# Designing a minibinder for an IrrE N-terminal-like domain

The binding site on this IrrE N-terminal-like domain-containing protein from Bacillaceae poses a chemical problem: its strands and loops mix charged side chains with hydrophobic ones. Covering hydrophobic surface is generally favorable, but stripping water from a neighboring charge is costly.

Target sequence: MAYSTRLEDYIFSLYQSIHIYEPEHLNMELIASRLGVDVEYINGASKTIHMSENPLILINRHLTPEAQWQDFGQELGHLLRHCGNQMCLPLPFIELQEWQANNFALHFCIPTFMMEQLDFPWRKQEVIYLLARTFTVEFSFAARRLERWLQQRESLYFWQAVTEAQEHYL

Starting binder, 63 residues: SGELLATVTPADPDDPDAHRLTLYSERTGKTQTAEARAPPEYFMAPGLTAEQIIDRLDEVERQ

Co-folded model of the target and the binder:
Amino acid sequence: MAYSTRLEDYIFSLYQSIHIYEPEHLNMELIASRLGVDVEYINGASKTIHMSENPLILINRHLTPEAQWQDFGQELGHLLRHCGNQMCLPLPFIELQEWQANNFALHFCIPTFMMEQLDFPWRKQEVIYLLARTFTVEFSFAARRLERWLQQRESLYFWQAVTEAQEHYL
Amino acid sequence: SGELLATVTPADPDDPDAHRLTLYSERTGKTQTAEARAPPEYFMAPGLTAEQIIDRLDEVERQ
């Protein structure tokens, strides 16, 4: 039986509620639209503003698509923490550290249930590349996600074998 | 993409601190509004860009 955190369960339920199950469907403006969140682009740092009609996430227009997607995840985490019940999902008890914007963004942009559908190659760097391409995120962001995923699963034996194989090739 | 435009008008003629901020997206054609309270010069200063108005709204909301 696979272990999942409360944040992972919340994110799965969030994506289920908007009918997004595949990495190919991950699209910032589509997700925002289905959540009743407006997205606009600005010249400054990304932020969230509460307009009368819908919440508004403002994205720095000068970022790469990868960084914009990651910023969206971060701003959405802030938004959902403060008004998640108003978005048709009960807000579970989630520890503050799991709600930190950077941790939310890692799990939102690279959801566990989508990661588990991938066939991981043997080399760690190839896994990081696969995640970065599949989920349209920066290389370092994918690396941080993979590290947390490995730590949570305690699959030390598997990755020790992969790391040793990579060292023999290097 | 298109610009995000901002204007500020009085929200209440009897309250000089009450402002209505209107954002218009050239990209989507959508108009959004917010109301904020601050001294008039906070939103009505000459030469404010839309981005500066938005930053000031964000600051007021965090109070």
């Amino acid at each position: 039986m696979a272990y999942s955190t409360r944040l992972e369960d919340y994110i799965f339920s969030l994506y289920q509620s908007i009918h997004i199950y595949e990495p190919e469907h991950l699209n910032m403006e589509l997700i925002a639209s289905r959540l009743g969140v407006d997205v606009e682009y600005i010249n400054g740092a990304s932020k969230t503003i509460h307009m009368s009609e819908n919440p508004l996430i403002l994205i720095n227009r000068h970022l790469t698509p990868e960084a914009q997607w990651q910023d969206f995840g971060q701003e959405l985490g802030h938004l959902l923490r403060h008004c998640g019940n108003q978005m048709c999902l009960p807000l579970p008890f989630i520890e503050l550290q799991e709600w930190q914007a950077n941790n939310f963004a890692l799990h939102f942009c690279i959801p566990t249930f989508m990661m588990e559908q991938l066939d991981f190659p043997w080399r760690k760097q190839e896994v990081i590349y696969l995640l970065a391409r599949t989920f349209t995120v920066e290389f370092s962001f994918a690396a941080r996600r993979l590290e947390r995923w490995l730590q949570q699963r305690e699959s030390l034996y598997f990755w020790q074998a992969v790391t040793e194989a990579q060292e023999h090739y290097l | 993409s298109g610009e995000l435009l901002a204007t500020v008008t009085p929200a209440d003629p009897d309250d000089p601190d009450a402002h209505r901020l209107t954002l218009y997206s050239e990209r989507t054609g959508k108009t959004q509004t917010a109301e904020a309270r601050a001294p008039p010069e906070y939103f009505m200063a000459p030469g404010l860009t839309a981005e500066q108005i938005i930053d000031r709204l964000d600051e007021v909301e965090r109070q």

All structures and effects on binding here are computed, not measured. Each mutant carries one mutation in the binder and is compared with the parent, the best design so far.

## 1. A36I

Problem: Ala36, in the binder's third strand, makes no lasting target contact. What does a larger isoleucine do?

Solution: Predicted binding is about the same, and the parent stays. Ile36 also misses the target, and added packing by binder Leu21 and Ile54 brings no evident benefit.

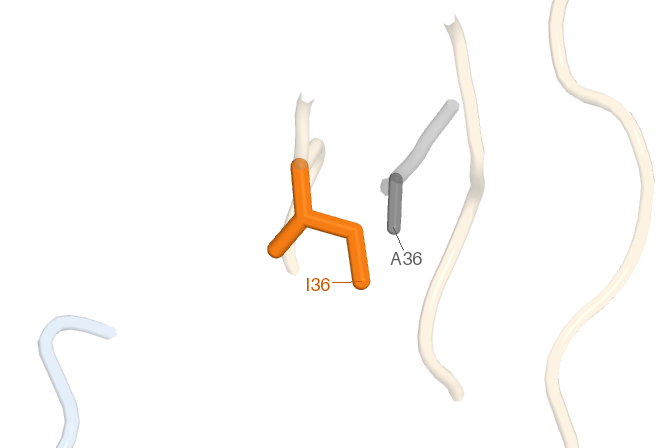
A36I, with the old side chain gray and the new orange; target residues, blue in close-ups, are too distant to appear here. The close-ups each come from a single predicted structure, whose polar contacts are dashed; the text counts only contacts that most of the models share.

## 2. S25Y

Problem: Ser25, in the second strand, hydrogen-bonds to target Glu40. How does tyrosine fare?

Solution: The model finds this mutant less likely to bind. Tyr25 lies against target Glu40, Leu56 and Leu58, but the hydrogen bond disappears and binder Leu4 leaves Glu40. The new packing probably cannot repay those losses.

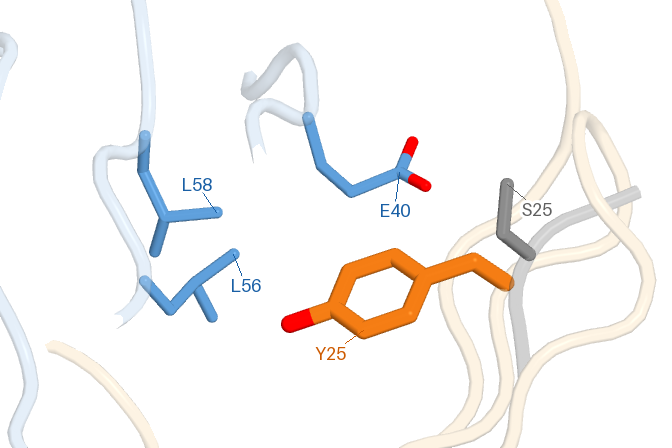
S25Y beside target Glu40, Leu56 and Leu58.

## 3. E51L

Problem: Glu51, in the binder's second helix, rests against target Asn43. What follows from leucine?

Solution: The modelled chance of binding hardly moves, so the parent stays. Leu51 meets target Ile42 instead, apparently an even trade.

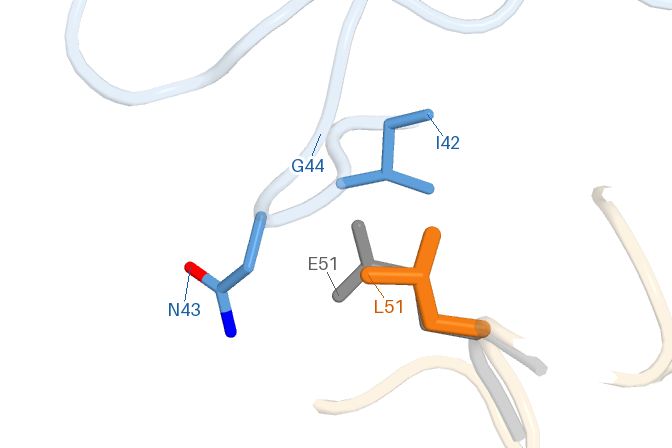
E51L near target Ile42, Asn43 and Gly44.

## 4. R27Q

Problem: Binder loop residue Arg27 forms salt bridges with target Glu29 and Glu40, hydrogen-bonds to the Val39 backbone and leans on Tyr41. What happens with glutamine?

Solution: Binding becomes far less likely, by the model. The mutant cannot be placed reliably on the target, plausibly because a shorter, neutral side chain cannot bridge the glutamates.

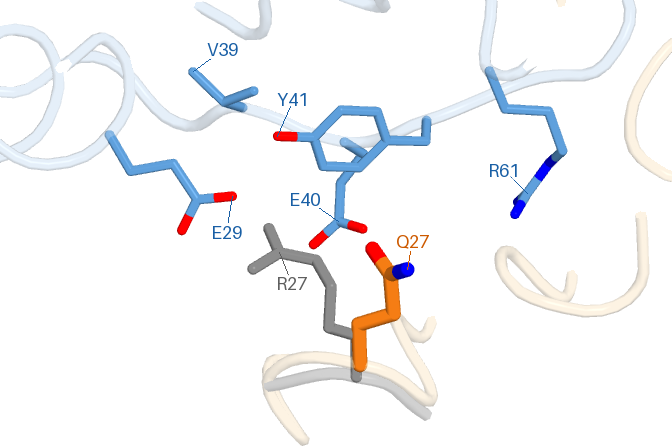
R27Q overlaid on the parent's pose, with target Glu29, Val39, Glu40 and Tyr41.

## 5. Q32F

Problem: Gln32, in the third strand, hydrogen-bonds to target Asp38 and the Asn54 backbone, and touches Met51. How does phenylalanine compare?

Solution: This mutant is more likely to bind, by the model, and becomes the parent. Phe32 spreads across target Asp38, Glu40, Met51 and Leu56. Burying nonpolar surface probably outweighs the lost hydrogen bonds, including those from binder Thr33 to target Glu53.

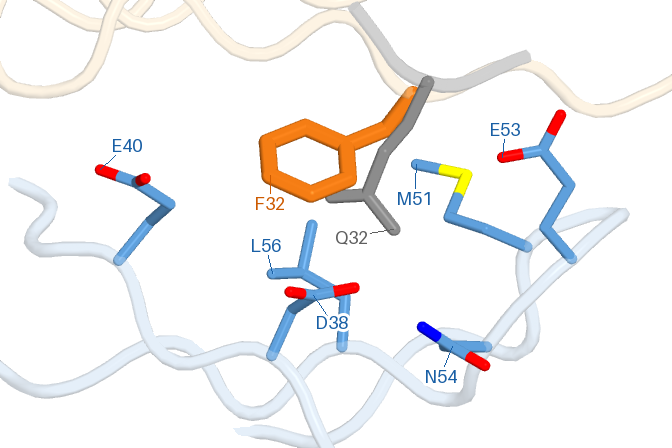
Q32F among target Asp38, Glu40, Met51, Asn54 and Leu56.

## 6. E61Y

Problem: Glu61, in the second helix, touches target His50 and hydrogen-bonds to its backbone. What does tyrosine change?

Solution: The prediction is essentially level, and the parent is kept. Tyr61 only grazes His50, and binder Asp58 leaves target Lys47. The contacts do not explain why these losses are tolerated.

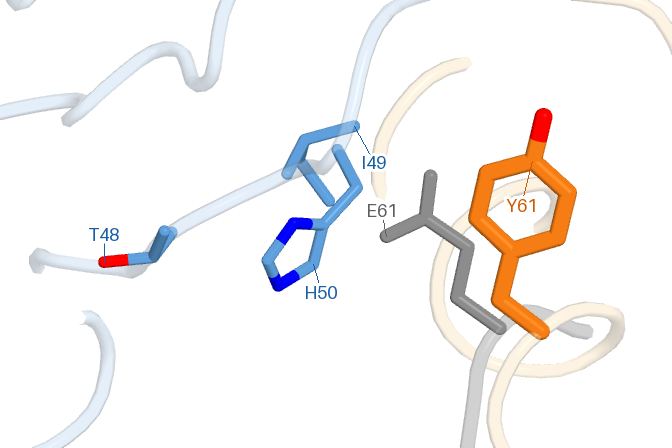
E61Y beside target Thr48, Ile49 and His50.

## 7. F32N

Problem: Phe32 covers target Asp38, Glu40, Met51 and Leu56. What is the effect of asparagine?

Solution: By the model, the mutant is less likely to bind. Asn32 hydrogen-bonds to Asp38 and touches Met51, while binder Thr33 regains its bonds to target Glu53. These polar contacts seem worth less than the ring's broader packing.

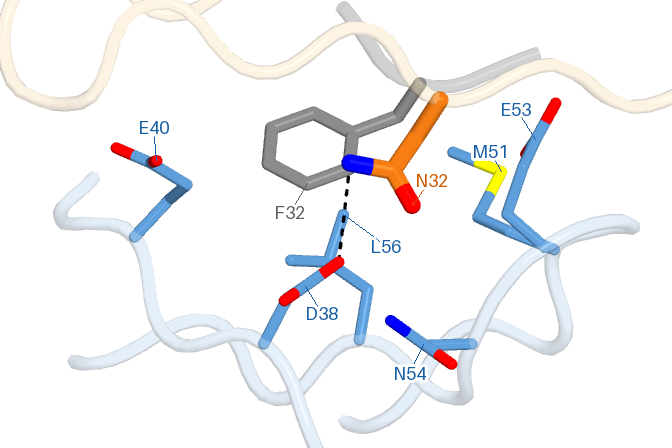
F32N with target Asp38, Glu40, Met51, Glu53 and Leu56.

## 8. G2D

Problem: Gly2, in the binder's opening loop, brushes target Arg61. How does aspartate fare?

Solution: The mutant is predicted to be about as likely to bind, and is not kept. Asp2 hydrogen-bonds to Arg61 through its own backbone but forms no salt bridge, perhaps explaining why the charge adds little.

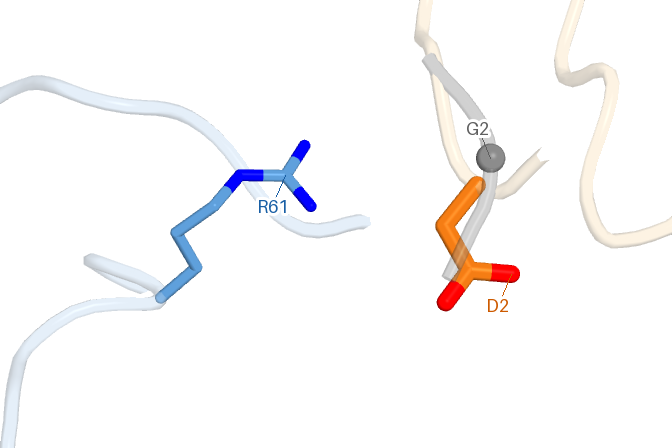
G2D near target Arg61.

## 9. A34I

Problem: Ala34, in the third strand, sits against target Met51. What does isoleucine do here?

Solution: The computed likelihood of binding falls. Ile34 still touches only Met51, so its branched bulk may crowd a spot that alanine already fills.

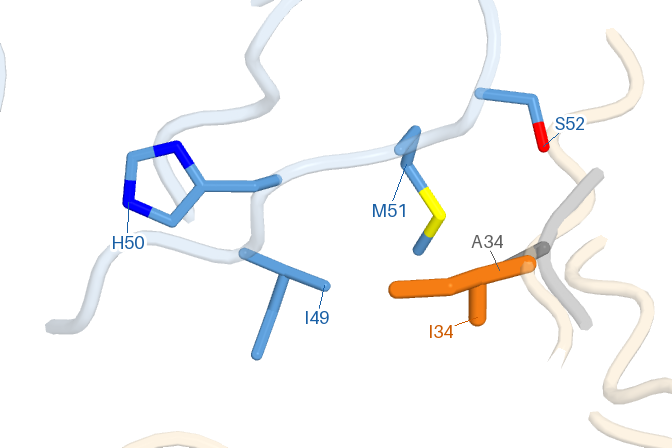
A34I beside target Ile49, His50, Met51 and Ser52.

## 10. D58A

Problem: Asp58, in the second helix, lies against target Lys47 and Ile49. What happens with alanine?

Solution: The model rates binding more likely, making this the new parent. Ala58 scarcely reaches either residue, while binder Glu61 gains a hydrogen bond to target His50. Removing a carboxylate from beside hydrophobic Ile49 may lower the cost of shedding water.

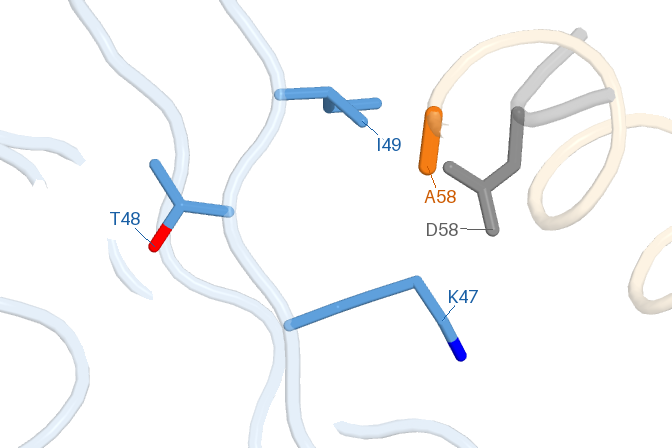
D58A facing target Lys47, Thr48 and Ile49.

## 11. E61Y

Problem: Glu61 now touches target Ile49 and His50, hydrogen-bonding to the histidine's backbone and side chain. How does tyrosine fare in this parent?

Solution: Here it makes binding less likely, by the model. Tyr61 touches both residues but loses the hydrogen bonds. Glu61 is more engaged than in mutant 6, so there is probably more to lose.

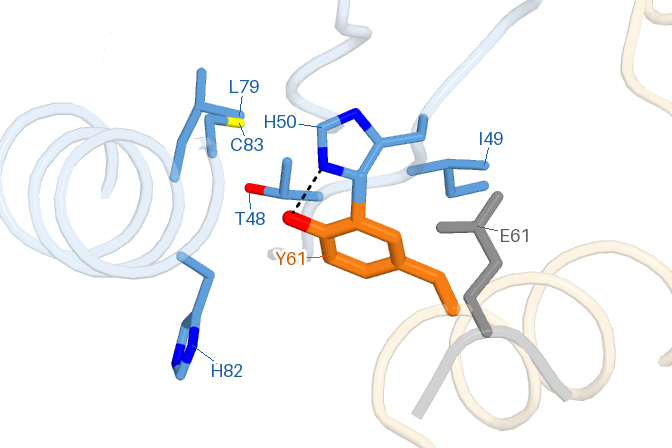
E61Y with target Ile49, His50, Leu79, His82 and Cys83.

## 12. S25Y

Problem: Ser25 now both rests on target Glu40 and hydrogen-bonds to it. What does tyrosine do with Phe32 and Ala58 in the binder?

Solution: Again the mutant is predicted to be less likely to bind. Tyr25 touches Glu40 but bonds to the target's Tyr41 backbone instead, and binder Arg27 loses target Glu29 and Val39. The ring likely disturbs this polar network, despite a new salt bridge from binder Lys30 to Glu40.

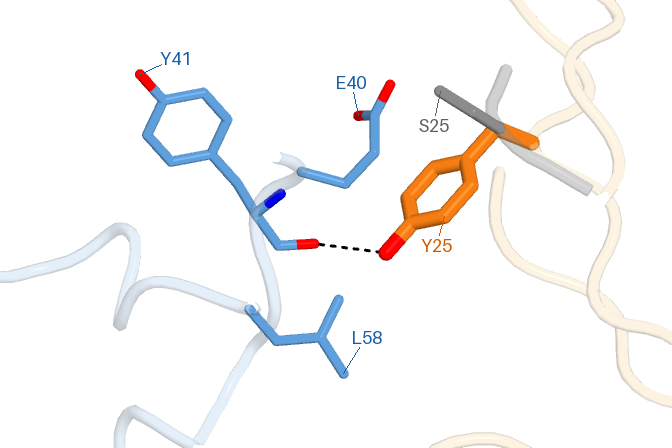
S25Y beside target Glu40, Tyr41 and Leu58.

## 13. E59D

Problem: Glu59, in the second helix, has no persistent target contact. What follows from shortening it to aspartate?

Solution: The model sees little difference, and the parent stays. Asp59 keeps the charge and remains off the interface, which presumably explains the tie.

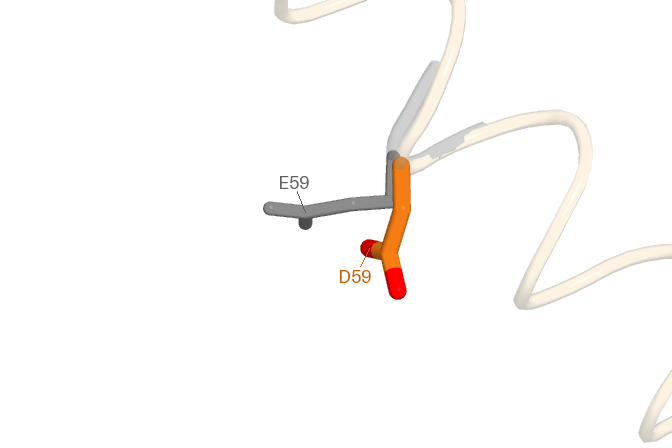
E59D, with no target residue close enough to show.

## 14. R27M

Problem: Arg27 links target Glu29, Val39, Glu40 and Tyr41. How does long, uncharged methionine compare?

Solution: This mutant is far less likely to bind, by the model. Met27 finds no stable partner, and binder Leu4 loses Glu40. Together with R27Q, this suggests that arginine's charged, hydrogen-bonding tip is what matters.

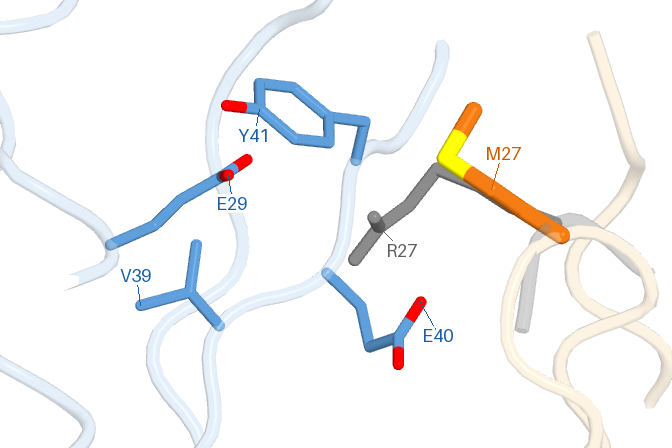
R27M with target Glu29, Val39, Glu40 and Tyr41.

## 15. F32L

Problem: Phe32 lies across target Asp38, Glu40, Met51 and Leu56. What does leucine do?

Solution: Predicted binding holds about steady, and phenylalanine stays. Leu32 retains Asp38, Met51 and Leu56, although both it and binder Thr28 lose Glu40. An aromatic ring appears unnecessary.

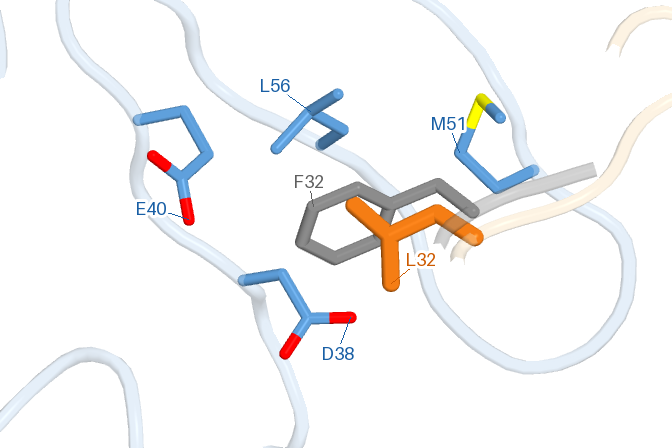
F32L among target Asp38, Glu40, Met51 and Leu56.

## 16. F32V

Problem: With Phe32 covering that same target patch, what is the effect of valine?

Solution: The model makes binding far less likely. Val32 reaches only target Met51. Like asparagine and glutamine, it misses target Leu56, suggesting that this position needs reach as well as hydrophobicity.

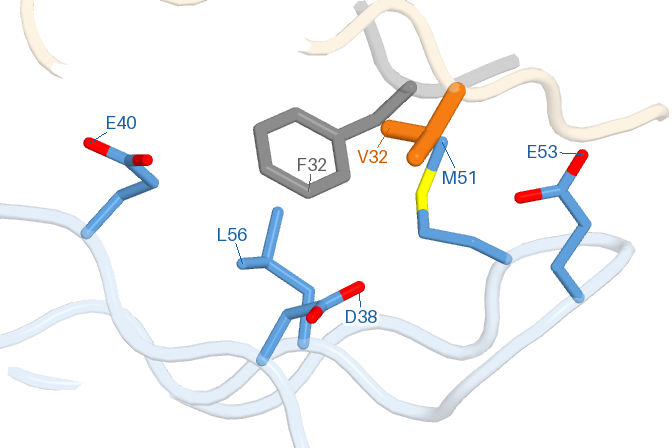
F32V near target Asp38, Glu40, Met51 and Leu56.

## 17. E61Q

Problem: Glu61 touches target Ile49 and hydrogen-bonds to His50. How does its amide counterpart, glutamine, fare?

Solution: By the model, the mutant is more likely to bind, and it becomes the parent. Gln61 keeps the His50 packing and backbone bond, but loses the side-chain bond and Ile49. Contacts alone do not explain the gain; a neutral amide may be cheaper to bury while keeping a bond that tyrosine loses.

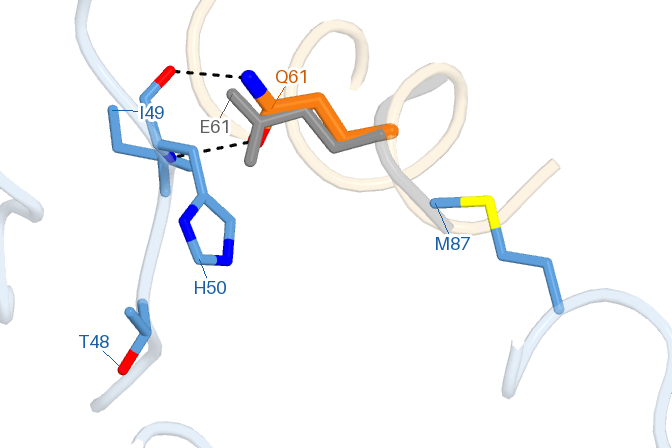
E61Q beside target Thr48, Ile49, His50 and Met87.

## 18. Q63F

Problem: Gln63, at the binder's C-terminus, has no steady partner on the target. What does phenylalanine change?

Solution: The computed likelihood of binding is much the same, so the parent stays. Phe63 makes no lasting contact either, probably leaving its ring in solvent.

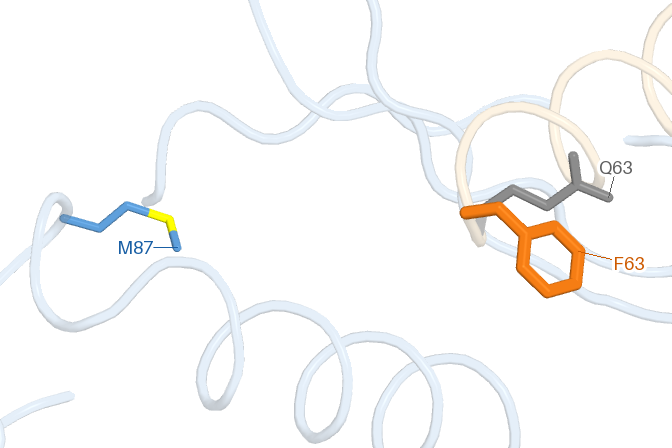
Q63F near target Met87.

## What this target wants from a binder

The best design carries Q32F, D58A and E61Q. By the model, it is far more likely to bind than the starting design, and its interface is predicted with confidence.

Final sequence: SGELLATVTPADPDDPDAHRLTLYSERTGKTFTAEARAPPEYFMAPGLTAEQIIDRLAEVQRQ

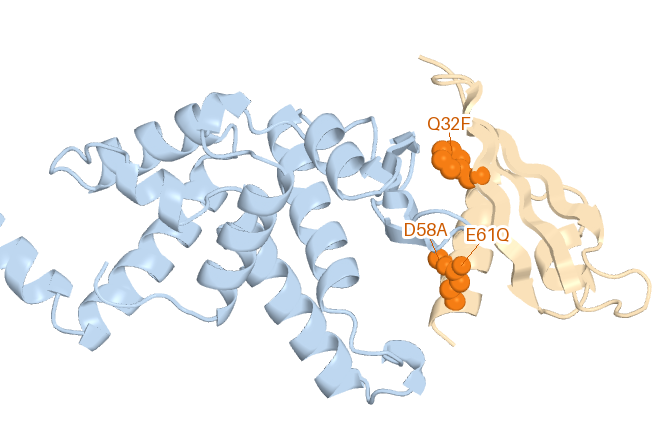
The final complex, with the target pale blue, the binder pale orange and the side chains from Q32F, D58A and E61Q as orange spheres.

The predictions favor arginine at binder position 27, bridging target Glu29 and Glu40, and a small serine at 25 that bonds to Glu40. At 32 they favor a hydrophobic side chain long enough to cover target Met51 and Leu56, either phenylalanine or leucine. Along the second helix, they prefer alanine at 58 and glutamine at 61 to acids beside target Ile49 and His50.

Other contacts persist but are untested by mutation: binder Thr33 pairs backbones with target Ser52, while binder Lys30 and Asp55 form salt bridges with target Asp38 and Lys47, respectively.

The predictions disfavor replacing Arg27, adding bulk at 25 or 34, placing a short or polar side chain at 32, and using tyrosine at 61 once Ala58 is present.